Q: The target is a kringle domain of plasminogen from the hedgehog, Erinaceus europaeus. Its site sets acidic and basic side chains around an aromatic patch, so a binder has to accommodate both charges while covering the rings. How does an antibody Fv manage that?

The target sequence: CKVGNGKYYRGTVSKTKTGLTCQKWSAETPHKPRFSPDENPSEGLDQNYCRNPDNDPKGPWCYTMDPEVRYEYCEIIQC

The starting Fv: VH: QVQLVQSGAEVKKPGASVKVSCKASGYTDHKVDIHWVRQAPGQGLEWMGYIIPYNGGTKYNEKFRGKATMTSDTSASTAYMELSSLRSDDTAVYYCARYSIVDPTKVYWGQGTTVTVSS VL: DIVMTQSPSTLSASVGDRVTITCKASQDIRDWLAWYQQKPGKAPKLLISDASKLQSGVPSRFSGSGSGTEFTLTISSLQPDDFATYFCQQYRKMPLTFGQGTKLEIK

Computed backbone of the complex, before any changes:
């Protein structure tokens, strides 16, 4: 579950709200990431888990494995 | 249709401050940040930093920390950059550029604001 | 900071020439490199991203290549509108850094 906008969410949800599989934060395909683990080490950008590195009020998101959908929000239950 | 319109040219004396504005329009995605870049006369481009309007988060090039202060007014869709304690070598054109938080290659530039610091 | 070094600083050429501008990064930036064109009094215009991806509306005579630390911008048949200053820019690491520029002049 997440608190607030999920800035500190560190769970393992790895699918978006529409069921798309998240891209790994360390990958550069299909989408070149603005946020990478080596440039944002404190943001918990592990594997392909939904995260909120930009403190977005809409909550955790990820880059998607669908080449036509760069990013999408994840559905994370509030604590 | 994304447009960035900056405030007009400024002439200042050494020791003064200046606040440059950058108003963005024509986009629907809130995942943007506003970057500031300076270009001294006859020189190349220097990245100064960015601000993320929806959370106020900033990142500064250390060269400009203490010289530049970036703020934003989300209700006015406007970013600001204030330069303090102006010196003659702060004379430059200052650009704002709107980038995508999620796509590092998507960028739109303002027209630039000339700041002249002279005695 | 990643230092971007362009060569040459000034290039004189004639309409119809093939020109090549090079850009070297002080660290590996993979393909995270942009090329900009700037004309006097105007904001920079993005030509190429990801080292080789041509931006919409940019003429196909412009091309980019390279990865890692060495990159080139090529104009295959120079046109009058191409006389300008060209900058490379890396976006792999903050602070973002630009090359010092290459002024392309009419011969």
């Amino acid at each position: 579950c997440k608190v607030g906008n999920g800035k500190y969410y560190r769970g393992t949800v790895s699918k978006t709200k529409t069921g798309l599989t998240c891209q790994k934060w360390s990958a550069e395909t299909p989408h070149k990431p603005r946020f990478s683990p080596d440039e944002n080490p404190s943001e918990g950008l592990d594997q392909n888990y939904c995260r909120n590195p930009d403190n977005d009020p809409k909550g955790p998101w990820c880059y998607t494995m669908d080449p036509e959908v760069r990013y999408e929000y994840c559905e994370i239950i509030q604590c | 249709q994304v447009q960035l319109v900056q405030s007009g040219a400024e002439v200042k004396k050494p020791g003064a401050s200046v606040k440059v504005s950058c108003k963005a329009s024509g986009y629907t995605d809130h995942k943007v940040d506003i970057h500031w870049v300076r270009q001294a006369p006859g020189q190349g481009l220097e990245w100064m930093g960015y601000i993320i309007p929806y959370n106020g988060g900033t990142k500064y090039n250390e060269k400009f920390r203490g010289k530049a202060t970036m703020t934003s007014d989300t209700s006015a869709s406007t970013a600001y950059m204030e330069l303090s304690s102006l010196r003659s070598d702060d004379t430059a054109v200052y650009y704002c550029a709107r980038y995508s938080i999620v796509d590092p290659t998507k960028v739109y530039w303002g027209q630039g604001t000339t700041v002249t610091v002279s005695s | 900071d990643i230092v971007m070094t362009q060569s040459p600083s000034t290039l004189s050429a004639s309409v119809g020439d093939r020109v090549t501008i090079t850009c070297k990064a002080s660290q590996d930036i993979r393909d995270w490199l942009a090329w900009y064109q700037q004309k006097p009094g105007k904001a920079p215009k993005l030509l190429i991203s990801d080292a080789s991806k041509l931006q919409s509306g940019v003429p196909s005579r412009f091309s980019g290549s390279g990865s890692g630390t060495e990159f080139t911008l090529t104009i295959s048949s120079l046109q009058p509108d191409d006389f300008a200053t060209y900058f490379c820019q890396q976006y792999r690491k903050m602070p973002l850094t630009f090359g010092q520029g290459t002024k392309l002049e009419i011969k």

A: Every structure and binding outcome here is computed, not measured. With each chain numbered sequentially, heavy-chain K31 forms salt bridges with target D54 and D56 and lies against target W61, Y71 and Y73. CDR-H3 reaches target R34 and R70, while the light chain meets target E28, K32, D38 and E39.

Q: The first step is light-chain R92Y, in CDR-L3, where the arginine pairs with target D38 and E39. What happens?

A: It is predicted to be tolerated, with no real change, and the starting design remains the current lead. Tyrosine makes no lasting contact, which suggests those salt bridges add little net benefit here.

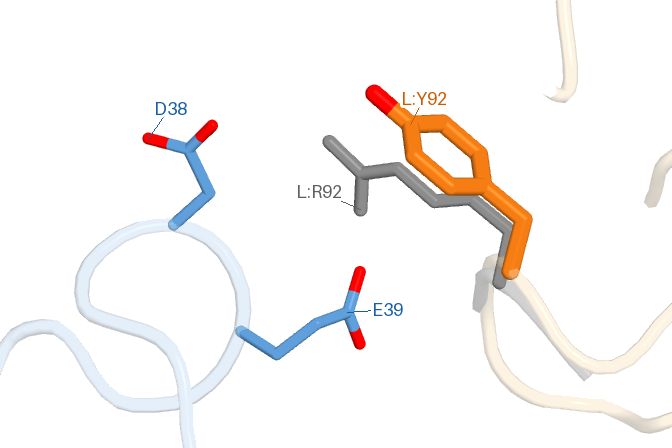
Light-chain R92Y, with the old side chain gray, the new one orange, and target D38 and E39 blue. Here and below, any dashes link polar atoms that lie close in one sampled model; the text counts only contacts that most of the models share.

Q: What about heavy-chain Y54S/S100P? Y54, in CDR-H2, hydrogen-bonds to target D54 and covers target D56 and P57. The S100 backbone, in CDR-H3, hydrogen-bonds to target R34.

A: Predicted affinity decreases. Serine keeps only the P57 contact, and proline just grazes R34. Either the missing aromatic ring or the constrained backbone could be responsible.

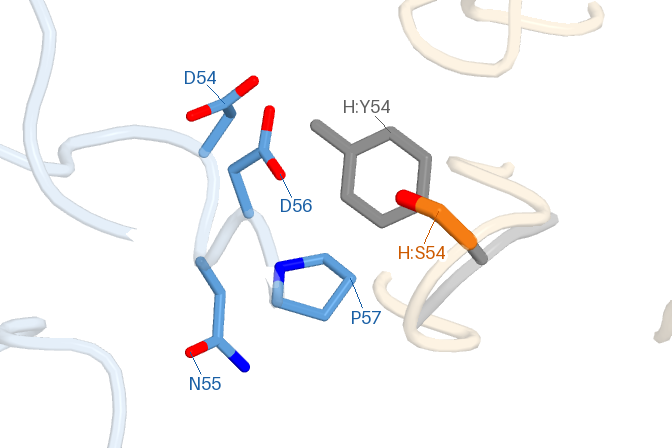
Heavy-chain Y54S beside target D54, N55, D56 and P57.

Q: Suppose light-chain R92Y comes with heavy-chain V102A. That CDR-H3 valine rests against target W61, R70 and Y71, and its backbone hydrogen-bonds to target Y63 and R70.

A: This design is less likely to bind, by the model, and has no reliable bound arrangement. Since R92Y alone is neutral, suspicion falls on alanine being too small for the aromatic patch.

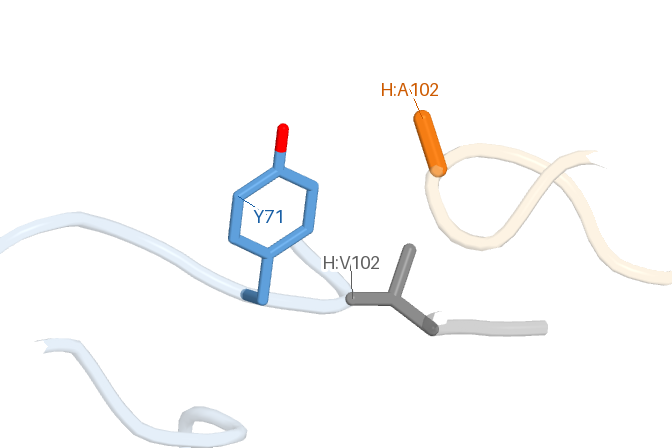
Heavy-chain V102A near target Y71, with the old binder overlaid on the new pose.

Q: And heavy-chain V102T, at the same aromatic patch?

A: A slight predicted gain makes this the current lead. Threonine keeps both backbone hydrogen bonds and still touches target W61 and Y71. Its branched shape resembles valine's, and its hydroxyl may suit the patch's polar edge.

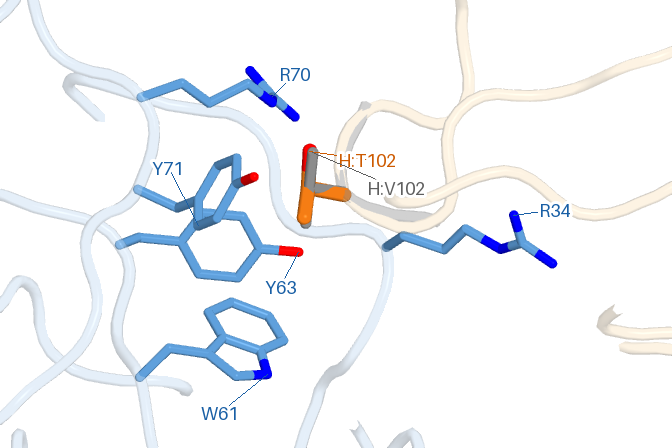
Heavy-chain V102T among target R34, W61, Y63, R70 and Y71.

Q: Next is heavy-chain D103Q with light-chain W32H. D103, in CDR-H3, forms a salt bridge with target R70, and W32, in CDR-L1, lies against target E28, K32 and P33.

A: The predicted loss is large, and the antibody cannot be placed with confidence. Removing a charge pair and shrinking a broad ring could both contribute.

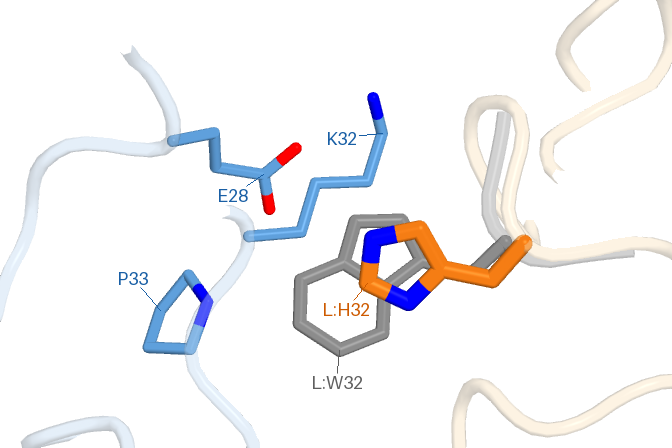
Light-chain W32H with target E28, K32 and P33.

Q: How does heavy-chain Y54L fare? In the current lead, the tyrosine hydrogen-bonds to target D54 and touches target D56 and P57.

A: Predicted affinity is lower. Leucine reaches only P57 and has no hydroxyl to offer D54, a plausible cause. Light-chain salt bridges to target D38 and E39 are also lost.

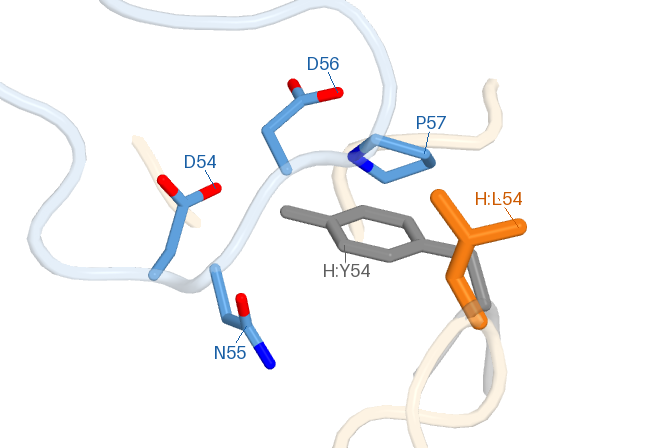
Heavy-chain Y54L beside target D54, N55, D56 and P57.

Q: Light-chain W32Y/R92K changes the ring against target E28, K32 and P33, and the cation paired with target D38 and E39. What follows?

A: It is predicted to be very damaging, with no dependable pose to inspect. Both mutations preserve chemical class, so size and geometry may matter, though their effects cannot be separated here.

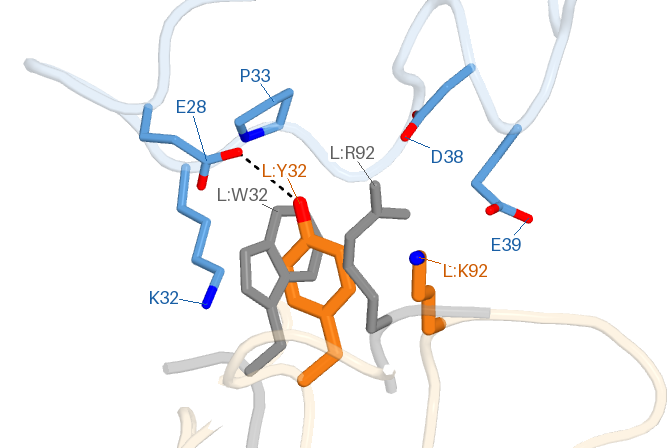
Light-chain W32Y/R92K with target E28, K32, P33, D38 and E39.

Q: What if light-chain R92K accompanies heavy-chain I101V instead? That CDR-H3 isoleucine touches target F35 and D54.

A: That brings a predicted loss. Valine keeps both neighbours, while lysine pairs with target E39 but not D38. Thinner packing or altered charge pairing might account for it.

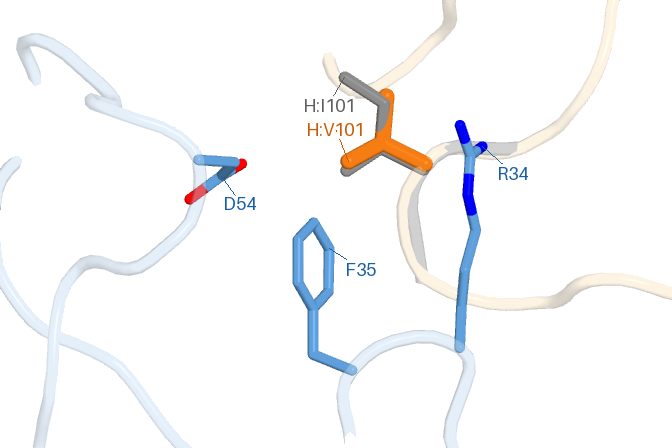
Heavy-chain I101V near target R34, F35 and D54.

Q: Now heavy-chain Y54L, facing target D54, D56 and P57, joins light-chain Q55R, at a CDR-L2 position with no stable target contact.

A: Predicted affinity increases slightly, and both mutations enter the current lead. Leucine again touches only P57, and arginine finds no steady partner. Because Y54L alone is unfavourable, Q55R appears to compensate, although the contacts do not show how.

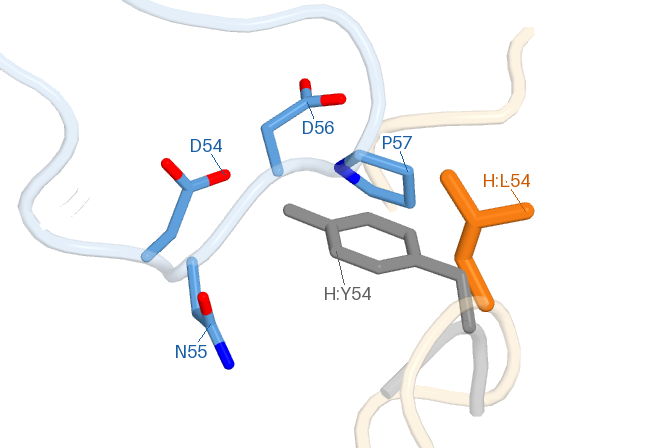
Heavy-chain Y54L with target D54, N55, D56 and P57.

Q: Heavy-chain T105, in CDR-H3, also lacks a stable target contact. What does T105S do?

A: The model makes it less likely to bind. Serine has no regular partner either, so direct contacts give no explanation. Threonine's methyl group may help shape the loop.

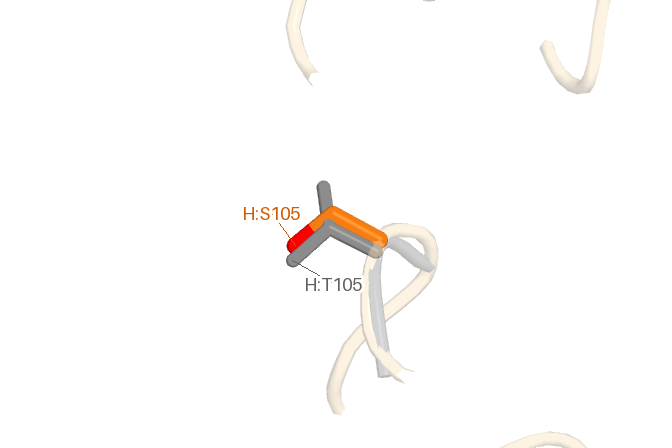
Heavy-chain T105S, with no target residue close enough to draw.

Q: And light-chain R92K by itself? The arginine now pairs with target D38.

A: Predicted affinity decreases. Lysine only brushes target E39, and heavy-chain D103 loses its salt bridge to target R70. Given the earlier tolerance of tyrosine, a wider shift in the interface seems a likelier cause than losing D38.

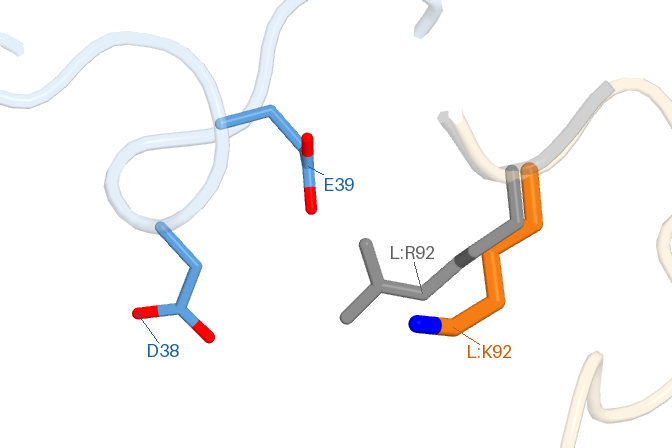
Light-chain R92K near target D38 and E39.

Q: What of heavy-chain S100W/I101D? The serine backbone bonds to target R34, and the isoleucine sits against target F35 and D54.

A: Predicted affinity is far lower, and no convincing complex emerges. Tryptophan may crowd the loop, while aspartate would put a negative charge beside target D54 in place of hydrophobic packing.

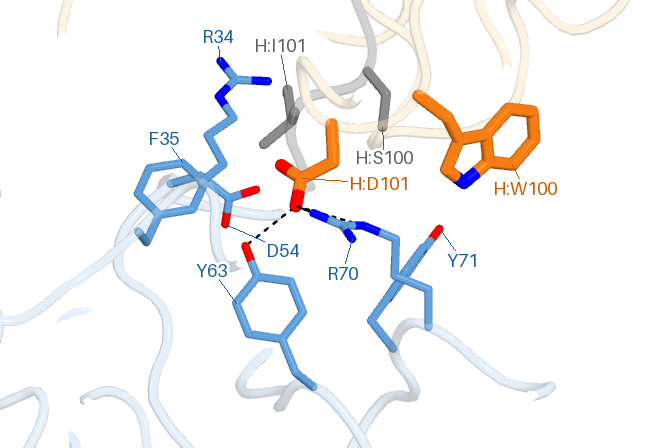
Heavy-chain S100W/I101D amid target R34, F35, D54, Y63, R70 and Y71.

Q: Heavy-chain L54T/D103W replaces the leucine on target P57 and the aspartate paired with target R70. How does that step go?

A: It is predicted to be damaging. Threonine loses P57, while tryptophan lies against target K32 and R34 and hydrogen-bonds to the target backbone at K32 and P33. Other contacts rearrange too, and the new ones apparently fail to repay those lost.

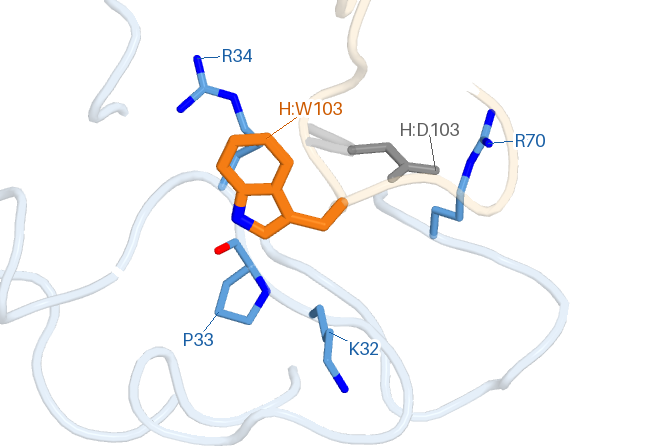
Heavy-chain D103W with target K32, P33, R34 and R70.

Q: Consider light-chain R92K/P95Q. The arginine pairs with target D38, while the proline, also in CDR-L3, has no persistent target contact.

A: Predicted affinity is higher, and this becomes the current lead. Lysine now lies against target E39 and forms a salt bridge with it, while glutamine gains no steady contact. R92K alone is unfavourable on the same background, so replacing proline may let the loop position lysine better.

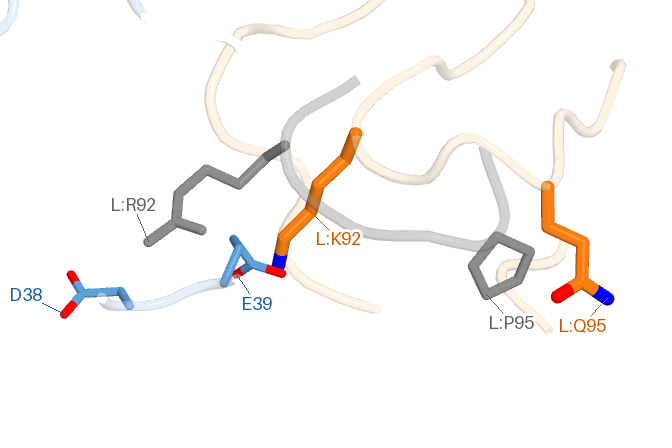
Light-chain R92K/P95Q with target D38 and E39.

Q: And heavy-chain N55L/D103Y? The CDR-H2 asparagine hydrogen-bonds to the target backbone at D54 and N55, and the aspartate pairs with target R70.

A: There is a large predicted loss, and the pose is uncertain. Leucine's side chain cannot make those hydrogen bonds and tyrosine lacks the charge, so either mutation could be costly.

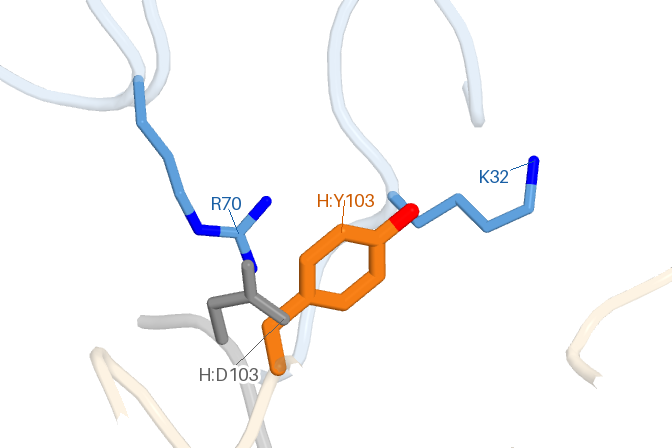
Heavy-chain D103Y near target K32 and R70.

Q: Which design comes out best overall?

A: The one carrying heavy-chain Y54L/V102T and light-chain Q55R/R92K/P95Q. Its predicted affinity is far higher than the starting design's, with moderate confidence in the modelled interface.

Its sequence: VH: QVQLVQSGAEVKKPGASVKVSCKASGYTDHKVDIHWVRQAPGQGLEWMGYIIPLNGGTKYNEKFRGKATMTSDTSASTAYMELSSLRSDDTAVYYCARYSITDPTKVYWGQGTTVTVSS VL: DIVMTQSPSTLSASVGDRVTITCKASQDIRDWLAWYQQKPGKAPKLLISDASKLRSGVPSRFSGSGSGTEFTLTISSLQPDDFATYFCQQYKKMQLTFGQGTKLEIK

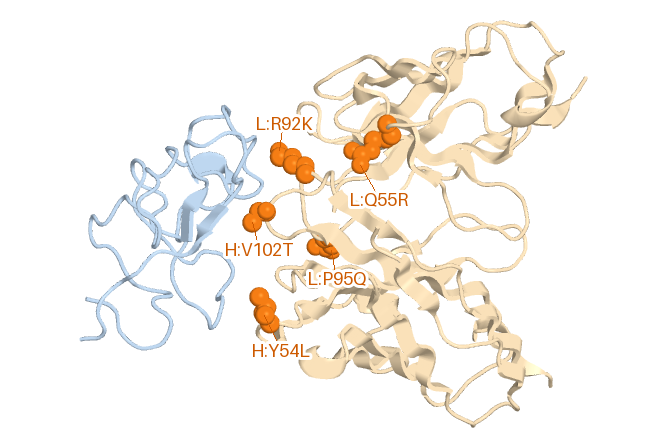
The whole final complex, with the target pale blue, the binder pale orange, and side chains that differ from the start as orange spheres.

Q: So what does this target want from a binder?

A: The predictions favour matched charges around a well-covered aromatic patch. Heavy-chain K31 pairs with target D54 and D56, heavy-chain D33 with target R34, light-chain R30 with target E28, and light-chain D31 and D50 with target K32, though no step tests these positions.

In the heavy chain, they favour a small branched residue at 102, with threonine slightly ahead against target W61, Y63 and Y71, and threonine over serine at 105. They also support keeping hydrophobic I101, acidic D103, small S100 and hydrogen-bonding N55, along with the broad ring of light-chain W32, although that evidence comes from paired mutations.

Context matters too: heavy-chain L54 gives a predicted gain only alongside light-chain R55, and light-chain K92 only alongside light-chain Q95. The predictions argue against making those contact mutations alone, trimming the CDR-H3 side chains that meet the target's rings, or adding bulky aromatics to that loop.